# Reading an antibody interface on a Bacillota protein

The starting design is an antibody Fv that sits against the loops and a neighboring helix of a peptidoglycan binding-like domain-containing protein from a Bacillota bacterium. Every structure and binding verdict here is computed rather than measured.

Target: MPNTVTTPKPIIMRGDEGIFVNNLQTMLTELGYDPGPIDSMFGLQTEHAVKSFQADWGLIIDGIVNQRTWDALDRAMAGQPPPLGVVEWIKAHKLLTGALVGLGILGTYLVVKK

Starting design: VH: EVQLVESGGGLIQPGGSLRLSCVVSGFIVIEYFMSWIRQAPGKGLEWVSVIDINGNTKYADSVKGRFTISRDSSQNTLYLQMNSLRAEDTAVYYCARGHKIIKAWGQGTLVTVSS VL: DIQMTQSPSPLSASVGDRVTITCQASQDIGDDLNWYQQKPGKAPKLLIHDADILEAGVPSRFSGSGSGTDFTFTISSLQPEDIATYYCQQHEDDPITFGGGTKVEIK

Folding the sequences together gives this model.
Amino acid sequence: MPNTVTTPKPIIMRGDEGIFVNNLQTMLTELGYDPGPIDSMFGLQTEHAVKSFQADWGLIIDGIVNQRTWDALDRAMAGQPPPLGVVEWIKAHKLLTGALVGLGILGTYLVVKK
Amino acid sequence: EVQLVESGGGLIQPGGSLRLSCVVSGFIVIEYFMSWIRQAPGKGLEWVSVIDINGNTKYADSVKGRFTISRDSSQNTLYLQMNSLRAEDTAVYYCARGHKIIKAWGQGTLVTVSS
Amino acid sequence: DIQMTQSPSPLSASVGDRVTITCQASQDIGDDLNWYQQKPGKAPKLLIHDADILEAGVPSRFSGSGSGTDFTFTISSLQPEDIATYYCQQHEDDPITFGGGTKVEIK
């Protein structure tokens, strides 16, 4: 039925199962990150997609969806861009750029062009 | 705190019926995969049944057609209806949260099927 | 159904020993293997999921490794509270299936 949660969302990570994982996978897919199948099971592909999202949004890249990551996902789903500092940091620290581009961080890439 | 508390086990004759209940707290029963797993006395663990977040169910071949997993979200309770019970169904029955990776288990309830 | 074979069973060891339990799947299961601990009279408890990922709150003396068909569970330094039966469980294919268990005892 509704995907909306009226209580604080739980912390979820690799190995978790259920509706919050389903909601996460749905959000990641819509945002252009590939969590693998939307199967309500937090596997390796979902973890990689979370880490890619966390990198783009200036979060701790741990694959753990805590309140900060949930809040960032909600802002992204509402069409808000990632923080400006993240774009500048990626530009300056190209070590992660290849991996992040491969995981669909296209918006960040376009900002850097020029 | 996540808790799962089973009840409804007991001694029953072959061919009889029992309904097991599992009252859960710390989470909402319909938001997670929920499973029943059993353990015959002195033996290993055997998966019995699962219900997913959409209400789809699966059963072990040994219980298919005789057992029914269900839940009641208003009571936050998981059920296992066991019909046509056989001696080989004698086991401790565990309520569990999860399917592929089972992160929380109840204390178990003993079902003994004996003449 | 995927059959899971554990060895040794039983296993006797002393406090402080390195304990190794193996689990073999009847077919390739990738890394889709979990380890559970069941203390006498208690419900099982998840220790490790997906071959080598330690569940939150589980002591670091527990570890897992392997892929494909052969898996290993290790207790680096056996403690008295580790007396239990340990089960592997595959989740590559339904039905999920468990190994027969390895009972770990103190000498």
């Amino acid at each position: 039925m509704p995907n909306t949660v009226t209580t604080p969302k739980p912390i979820i990570m690799r190995g978790d199962e259920g509706i919050f994982v389903n909601n996460l996978q749905t959000m990641l897919t819509e945002l252009g990150y590939d969590p693998g199948p939307i199967d309500s099971m937090f596997g390796l592909q979902t973890e990689h997609a979370v880490k890619s999202f966390q990198a783009d949004w200036g979060l701790i890249i741990d694959g753990i969806v805590n309140q900060r990551t949930w809040d960032a996902l909600d802002r992204a789903m509402a069409g808000q861009p990632p923080p400006l500092g993240v774009v500048e940091w990626i530009k300056a620290h190209k070590l992660l750029t290849g991996a992040l581009v491969g995981l669909g961080i296209l918006g960040t890439y376009l900002v850097v062009k020029k | 705190e996540v808790q799962l508390v089973e009840s409804g086990g007991g001694l029953i004759q072959p061919g009889g019926s029992l309904r097991l209940s599992c009252v859960v707290s710390g989470f909402i029963v319909i938001e997670y995969f929920m499973s029943w797993i059993r353990q015959a006395p002195g033996k290993g663990l055997e998966w019995v049944s699962v219900i997913d977040i959409n209400g789809n169910t699966k059963y072990a071949d040994s219980v298919k057609g005789r057992f029914t997993i269900s839940r009641d979200s208003s009571q936050n309770t998981l059920y296992l209806q066991m019909n046509s019970l056989r001696a080989e169904d004698t086991a401790v029955y565990y309520c569990a949260r999860g399917h592929k990776i089972i992160k929380a288990w109840g204390q178990g309830t003993l079902v003994t099927v004996s003449s | 159904d995927i059959q899971m074979t554990q060895s040794p069973s039983p296993l006797s060891a002393s406090v402080g020993d390195r304990v190794t339990i193996t689990c073999q799947a009847s077919q390739d299961i990738g890394d889709d293997l979990n380890w559970y601990q069941q203390k006498p009279g208690k419900a099982p408890k998840l220790l490790i999921h997906d071959a080598d990922i330690l569940e939150a709150g589980v002591p670091s003396r527990f570890s897992g490794s392997g892929s494909g068909t052969d898996f290993t569970f290790t207790i680096s330094s056996l403690q008295p509270e580790d007396i239990a039966t340990y089960y592997c469980q595959q989740h590559e294919d339904d039905p999920i299936t468990f190994g027969g268990g390895t009972k770990v005892e103190i000498k």

Numbering is sequential along each chain. Binder residues are marked HC (heavy chain) or LC (light chain), and unmarked residues are the target's.

HC E31, F33 and I53 cover G18, helical I19, F20 and N22, and loop residues S40 and M41. The backbone of HC 99–101, in CDR-H3, hydrogen-bonds to E17, while HC K103 pairs with D16. LC D31, H49, D50 and I53 surround R14. Each round mutates the incumbent, the best design so far.

## Round 1

The mutations are HC E to M at position 31, Y to Q at 32 and I to Y at 101, plus LC H to W at 49. The originals contact I19 and F20, graze F20 and its surroundings, and hydrogen-bond to E17 and R14, respectively. How well does this variant bind?

Probably far less well. No reliable pose emerges, so no mutation can be singled out.

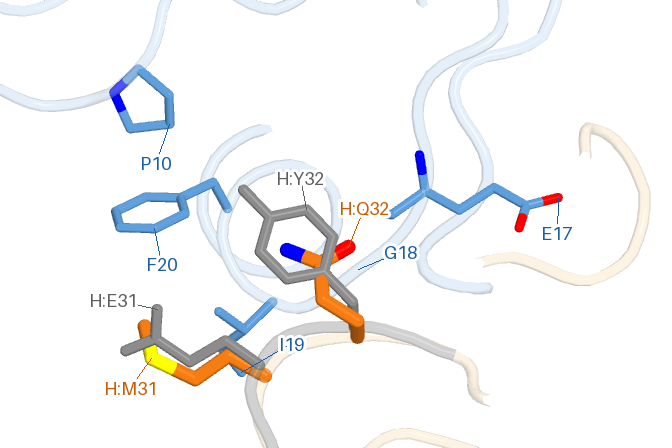
HC E to M at 31 and Y to Q at 32 near I19 and F20, with old side chains gray, new ones orange and target residues blue. Here and below, any dashes link polar atoms that lie close in one sampled model; the text counts only contacts that most of the models share.

## Round 2

HC changes Y to I at position 32, H to Y at 99, K to P at 100 and I to V at 101. The first only skims the target, while the others bond to E17. Is this affinity-enhancing, affinity-reducing or neutral?

Predicted neutral, so the incumbent stays. Those E17 bonds vanish (proline has no backbone NH to donate), as does the LC H49 bond to R14. HC F33 and R97 form new links to E17, which may compensate.

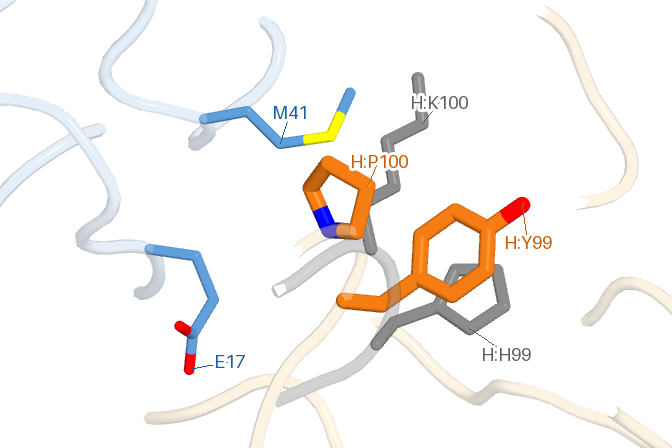
HC K to P at 100 and H to Y at 99 near E17 and M41.

## Round 3

HC changes G to R at position 98, which brushes E17, and K to M at 100, which contacts E17 and M41. Does the variant gain or lose affinity?

It is predicted to lose heavily, with no dependable placement. Arginine might complement E17, but its bulk could disturb the loop.

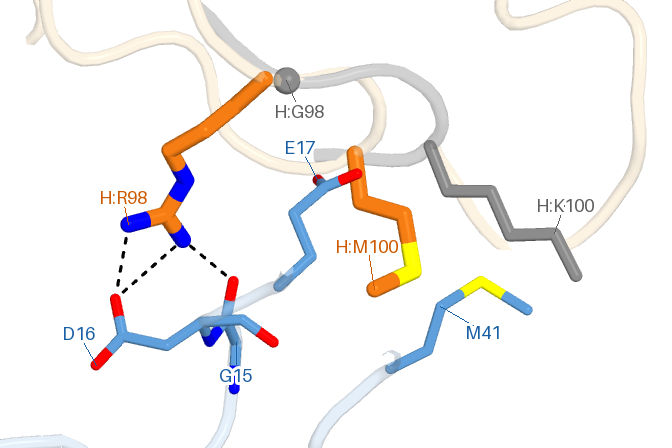
HC K to M at 100 and G to R at 98 near E17 and M41.

## Round 4

HC changes I to V at position 53, which rests on G18, I19 and N22, and G to D at 98, beside E17. Is binding stronger or weaker?

Weaker, as modelled. The shorter HC V53 reaches only G18, HC D98 puts negative charge against E17, and LC H49 loses its R14 hydrogen bond. Lost packing and repulsion may both contribute.

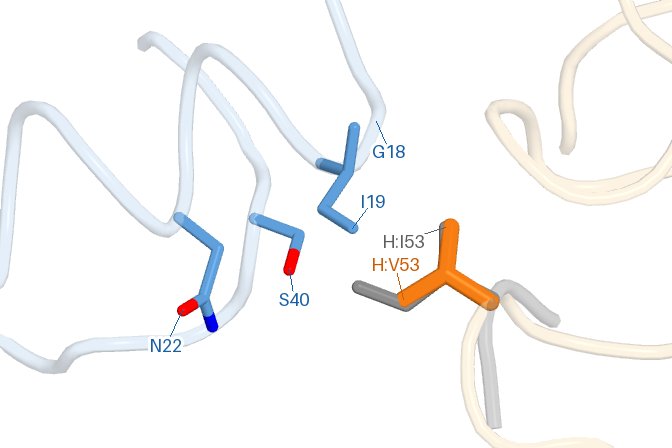
HC I to V at 53 near G18, I19 and N22.

## Round 5

Take HC F to Y at position 33, I to T at 53 and H to N at 99, with LC D to E at 31. The originals contact M41, I19, E17 and R14, respectively. Good idea or bad for binding?

Bad, with a steep predicted drop and no trustworthy pose. Added polarity at HC 33 and 53 may suit their packing roles poorly.

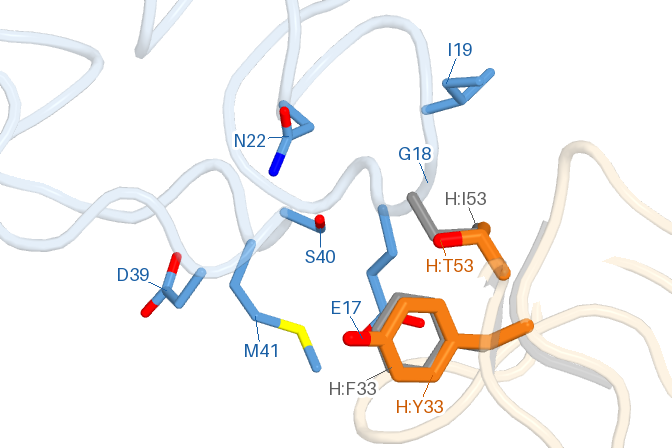
HC F to Y at 33 and I to T at 53 near G18, I19 and M41.

## Round 6

HC changes H to F at position 99, whose backbone bonds to E17, and I to P at 102, which has no lasting target contact. How well does this variant bind?

Probably better, and it becomes the incumbent. HC F99 keeps the bond and adds contact with M41, a natural partner for an aromatic ring, though HC K103 leaves G15. HC P102 stays off the target but may stiffen the loop, so either mutation could be responsible.

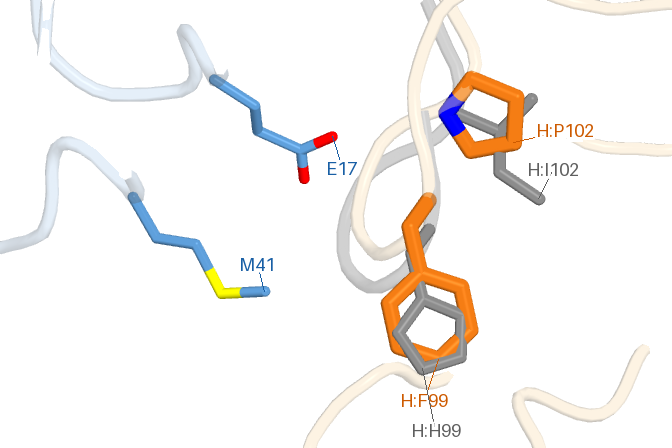
HC H to F at 99 and I to P at 102 with E17 and M41.

## Round 7

The mutations are HC I to V at position 53, K to N at 100 and K to G at 103, plus LC D to Y at 31. The first two originals touch I19 and M41, and the last two pair with D16 and R14. Does this enhance, reduce or preserve affinity?

It sharply reduces predicted affinity, and the pose is uncertain. Removing the charges that face D16 and R14 is a plausible cause.

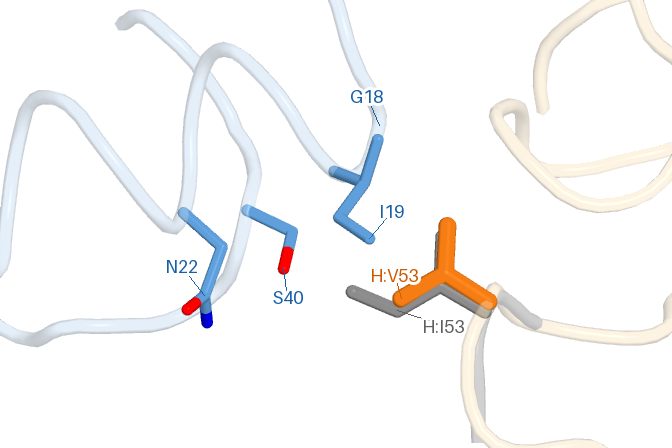
HC I to V at 53 near G18, I19 and N22.

## Round 8

HC changes I to M at position 101, which contacts G15 and E17, and LC changes D to K at 31, a salt-bridge partner of R14. Is affinity gained or lost?

The prediction is a loss. HC M101 preserves the old contacts, but LC K31 disengages. The likelier cause is the charge reversal, since lysine repels arginine.

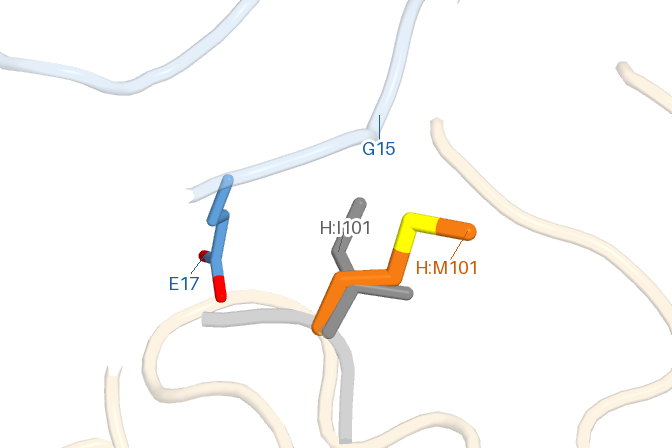
HC I to M at 101 near G15 and E17.

## Round 9

HC changes Y to D at position 32 and G to A at 98, both skimming E17, and I to L at 53, against I19. LC changes D to E at 50, paired with R14. Stronger or weaker?

Far weaker in the prediction, with no credible pose. Most of these swaps look mild, but an acid at HC 32 could repel E17.

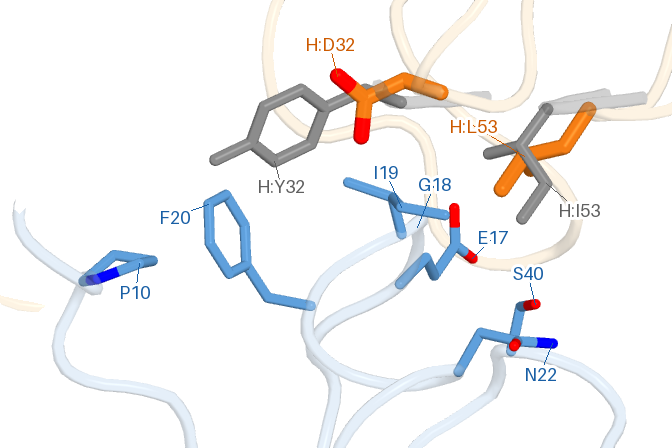
HC I to L at 53 and Y to D at 32 near E17, I19 and N22.

## Round 10

Consider HC I to T at position 53, against I19 and N22, and K to D at 103, paired with D16. Good or bad for binding?

Bad: computed binding falls sharply and the pose is unresolved. Aspartate would repel D16, and threonine offers the helix less nonpolar surface.

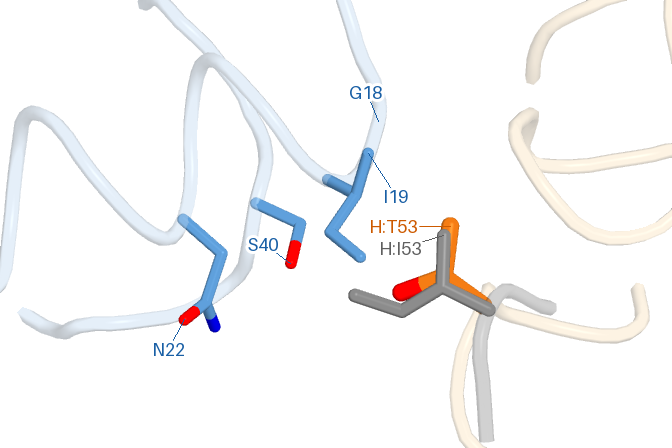
HC I to T at 53 near G18, I19 and N22.

## Round 11

HC changes G to K at position 98, F to R at 99, K to Y at 100 and I to K at 101. The originals run along E17, reaching G15 and M41. How well does this variant bind?

Probably much less well, with no convincing placement. Extra positive charge might seem to suit E17, but the incumbent holds it through backbone, which this rewrite may distort.

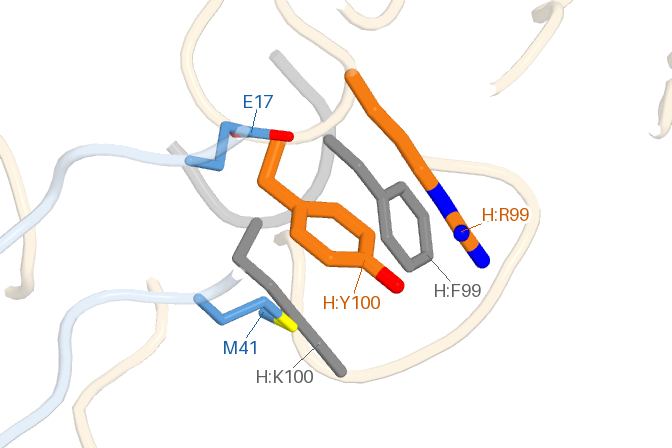
HC K to Y at 100 and F to R at 99 near E17 and M41.

## Round 12

The mutations are HC V to I at position 29, I to T at 30 and I to V at 101, plus LC I to V at 96. Only HC I101 consistently touches the target, at G15 and E17. Enhancing, reducing or neutral?

Predicted to enhance affinity, making this the incumbent. HC V101 keeps both contacts and the others remain off the target, so their contacts do not explain the gain. Subtle loop adjustments are possible.

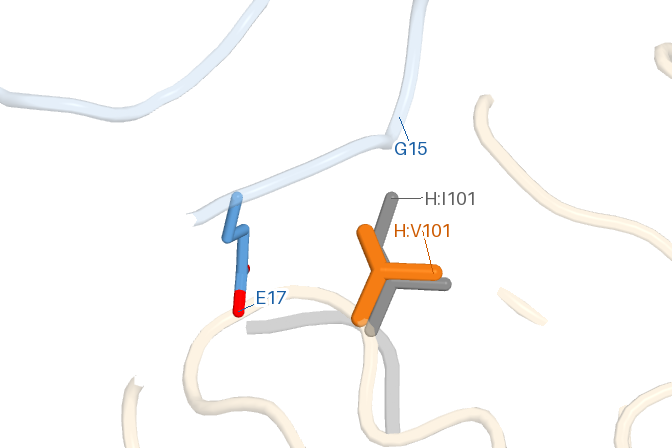
HC I to V at 101 near G15 and E17.

## Round 13

HC changes F to V at position 33, spanning E17, G18, S40 and M41, and G to L at 98, beside E17. LC changes D to L at 31, paired with R14, and D to S at 32, off the target. Does affinity rise or fall?

It is expected to fall steeply, and no pose is secure. Losing a broad ring and a salt bridge could explain it.

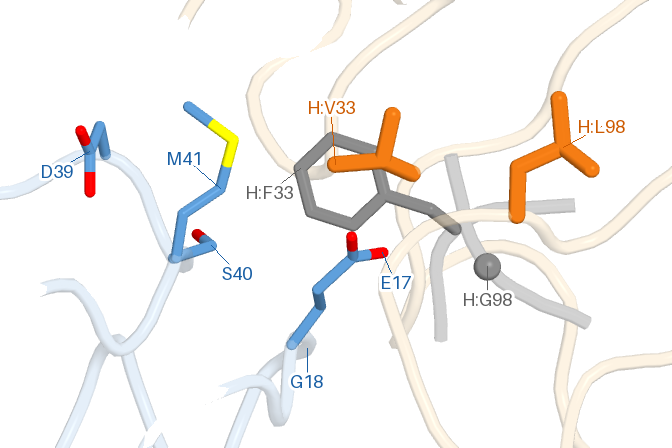
HC F to V at 33 and G to L at 98 near E17, S40 and M41.

## Round 14

HC changes E to L at position 31, against I19 and F20, and F to K at 33, against M41. LC changes D to Q at 32, off the target, and D to E at 50, paired with R14. Stronger or weaker?

Much weaker, as modelled, without a dependable pose. Lysine may be a poor substitute for the ring, though its effect is not isolated.

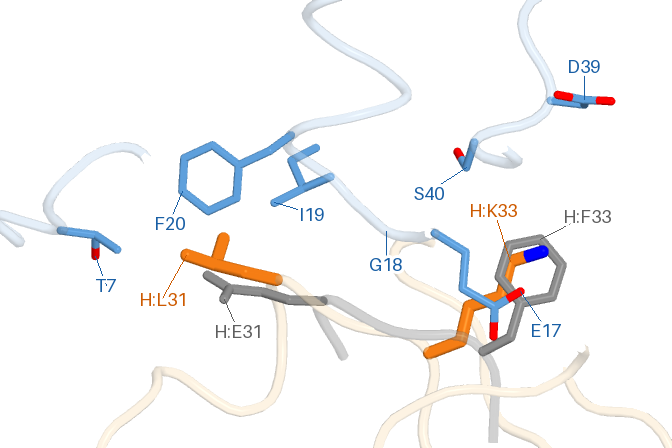
HC E to L at 31 and F to K at 33 near I19, F20 and S40.

## Round 15

Take HC Y to S at position 32, grazing E17, G18 and F20, and F to Y at 99, contacting E17 and M41. Good or bad for binding?

Bad; predicted binding drops. HC Y99 retains the contacts, while HC S32 only brushes G18. Lost bulk at HC 32 may matter, although the added hydroxyl at HC 99 cannot be excluded.

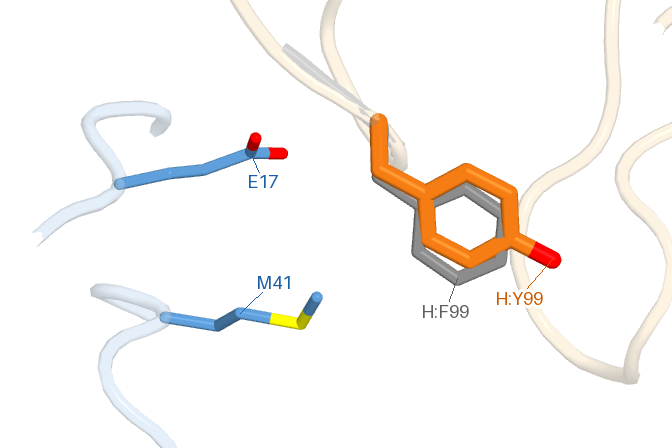
HC F to Y at 99 near E17 and M41.

## Round 16

HC changes G to Y at position 98, beside E17, and F to S at 99, contacting E17 and M41. How well does this variant bind?

Probably far less well. HC Y98 hydrogen-bonds to D16 and lies against D16 and E17, while HC S99 keeps its E17 bond but loses M41. The new contacts apparently cannot offset the missing ring or possible loop strain.

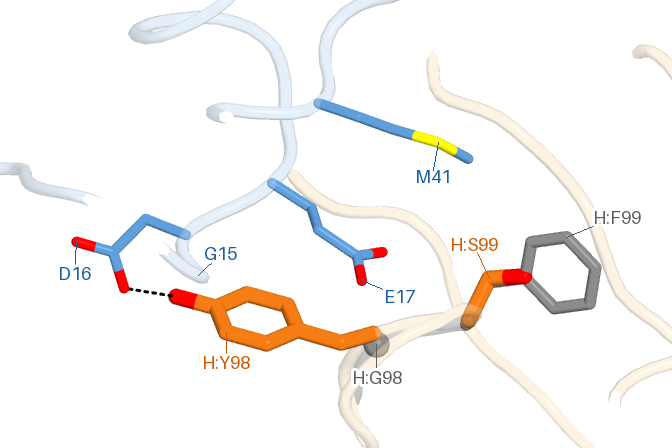
HC G to Y at 98 and F to S at 99 near D16, E17 and M41.

## What the target wants

The best design comes from round 12 and carries round 6's mutations too. Its predicted binding is far better than the start's, with moderate confidence in the interface.

Final design: VH: EVQLVESGGGLIQPGGSLRLSCVVSGFIITEYFMSWIRQAPGKGLEWVSVIDINGNTKYADSVKGRFTISRDSSQNTLYLQMNSLRAEDTAVYYCARGFKVPKAWGQGTLVTVSS VL: DIQMTQSPSPLSASVGDRVTITCQASQDIGDDLNWYQQKPGKAPKLLIHDADILEAGVPSRFSGSGSGTDFTFTISSLQPEDIATYYCQQHEDDPVTFGGGTKVEIK

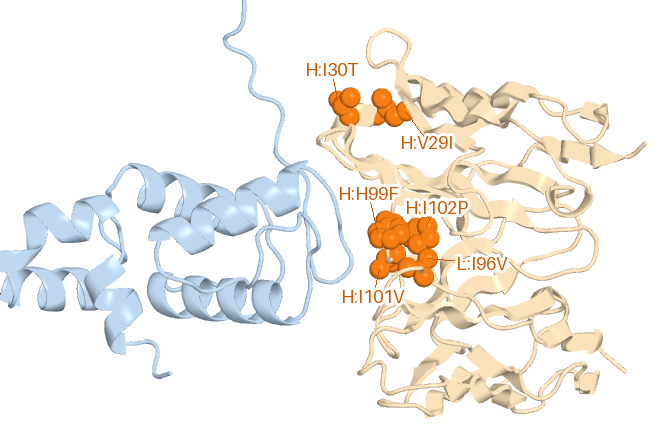
The final complex, with the target pale blue, the binder pale orange and side chains differing from the start as orange spheres.

The predictions favor acids at LC 31 and 50 around R14, supported by LC H49, and lysine at HC 103 opposite D16. They favor a CDR-H3 backbone that bonds to E17, with phenylalanine at HC 99 and lysine at HC 100 against M41, and a compact nonpolar residue at HC 101 beside G15. HC E31, F33 and I53 complete the interface, supplying a backbone bond to I19, a broad ring and a branched nonpolar side chain against the helix.

They disfavor charge reversals opposite R14 or D16 and shrinking the packing residues. Every variant replacing HC G98, F33 or I53 fares worse, but always with accompanying mutations, so keeping these residues is prudent rather than proven necessary.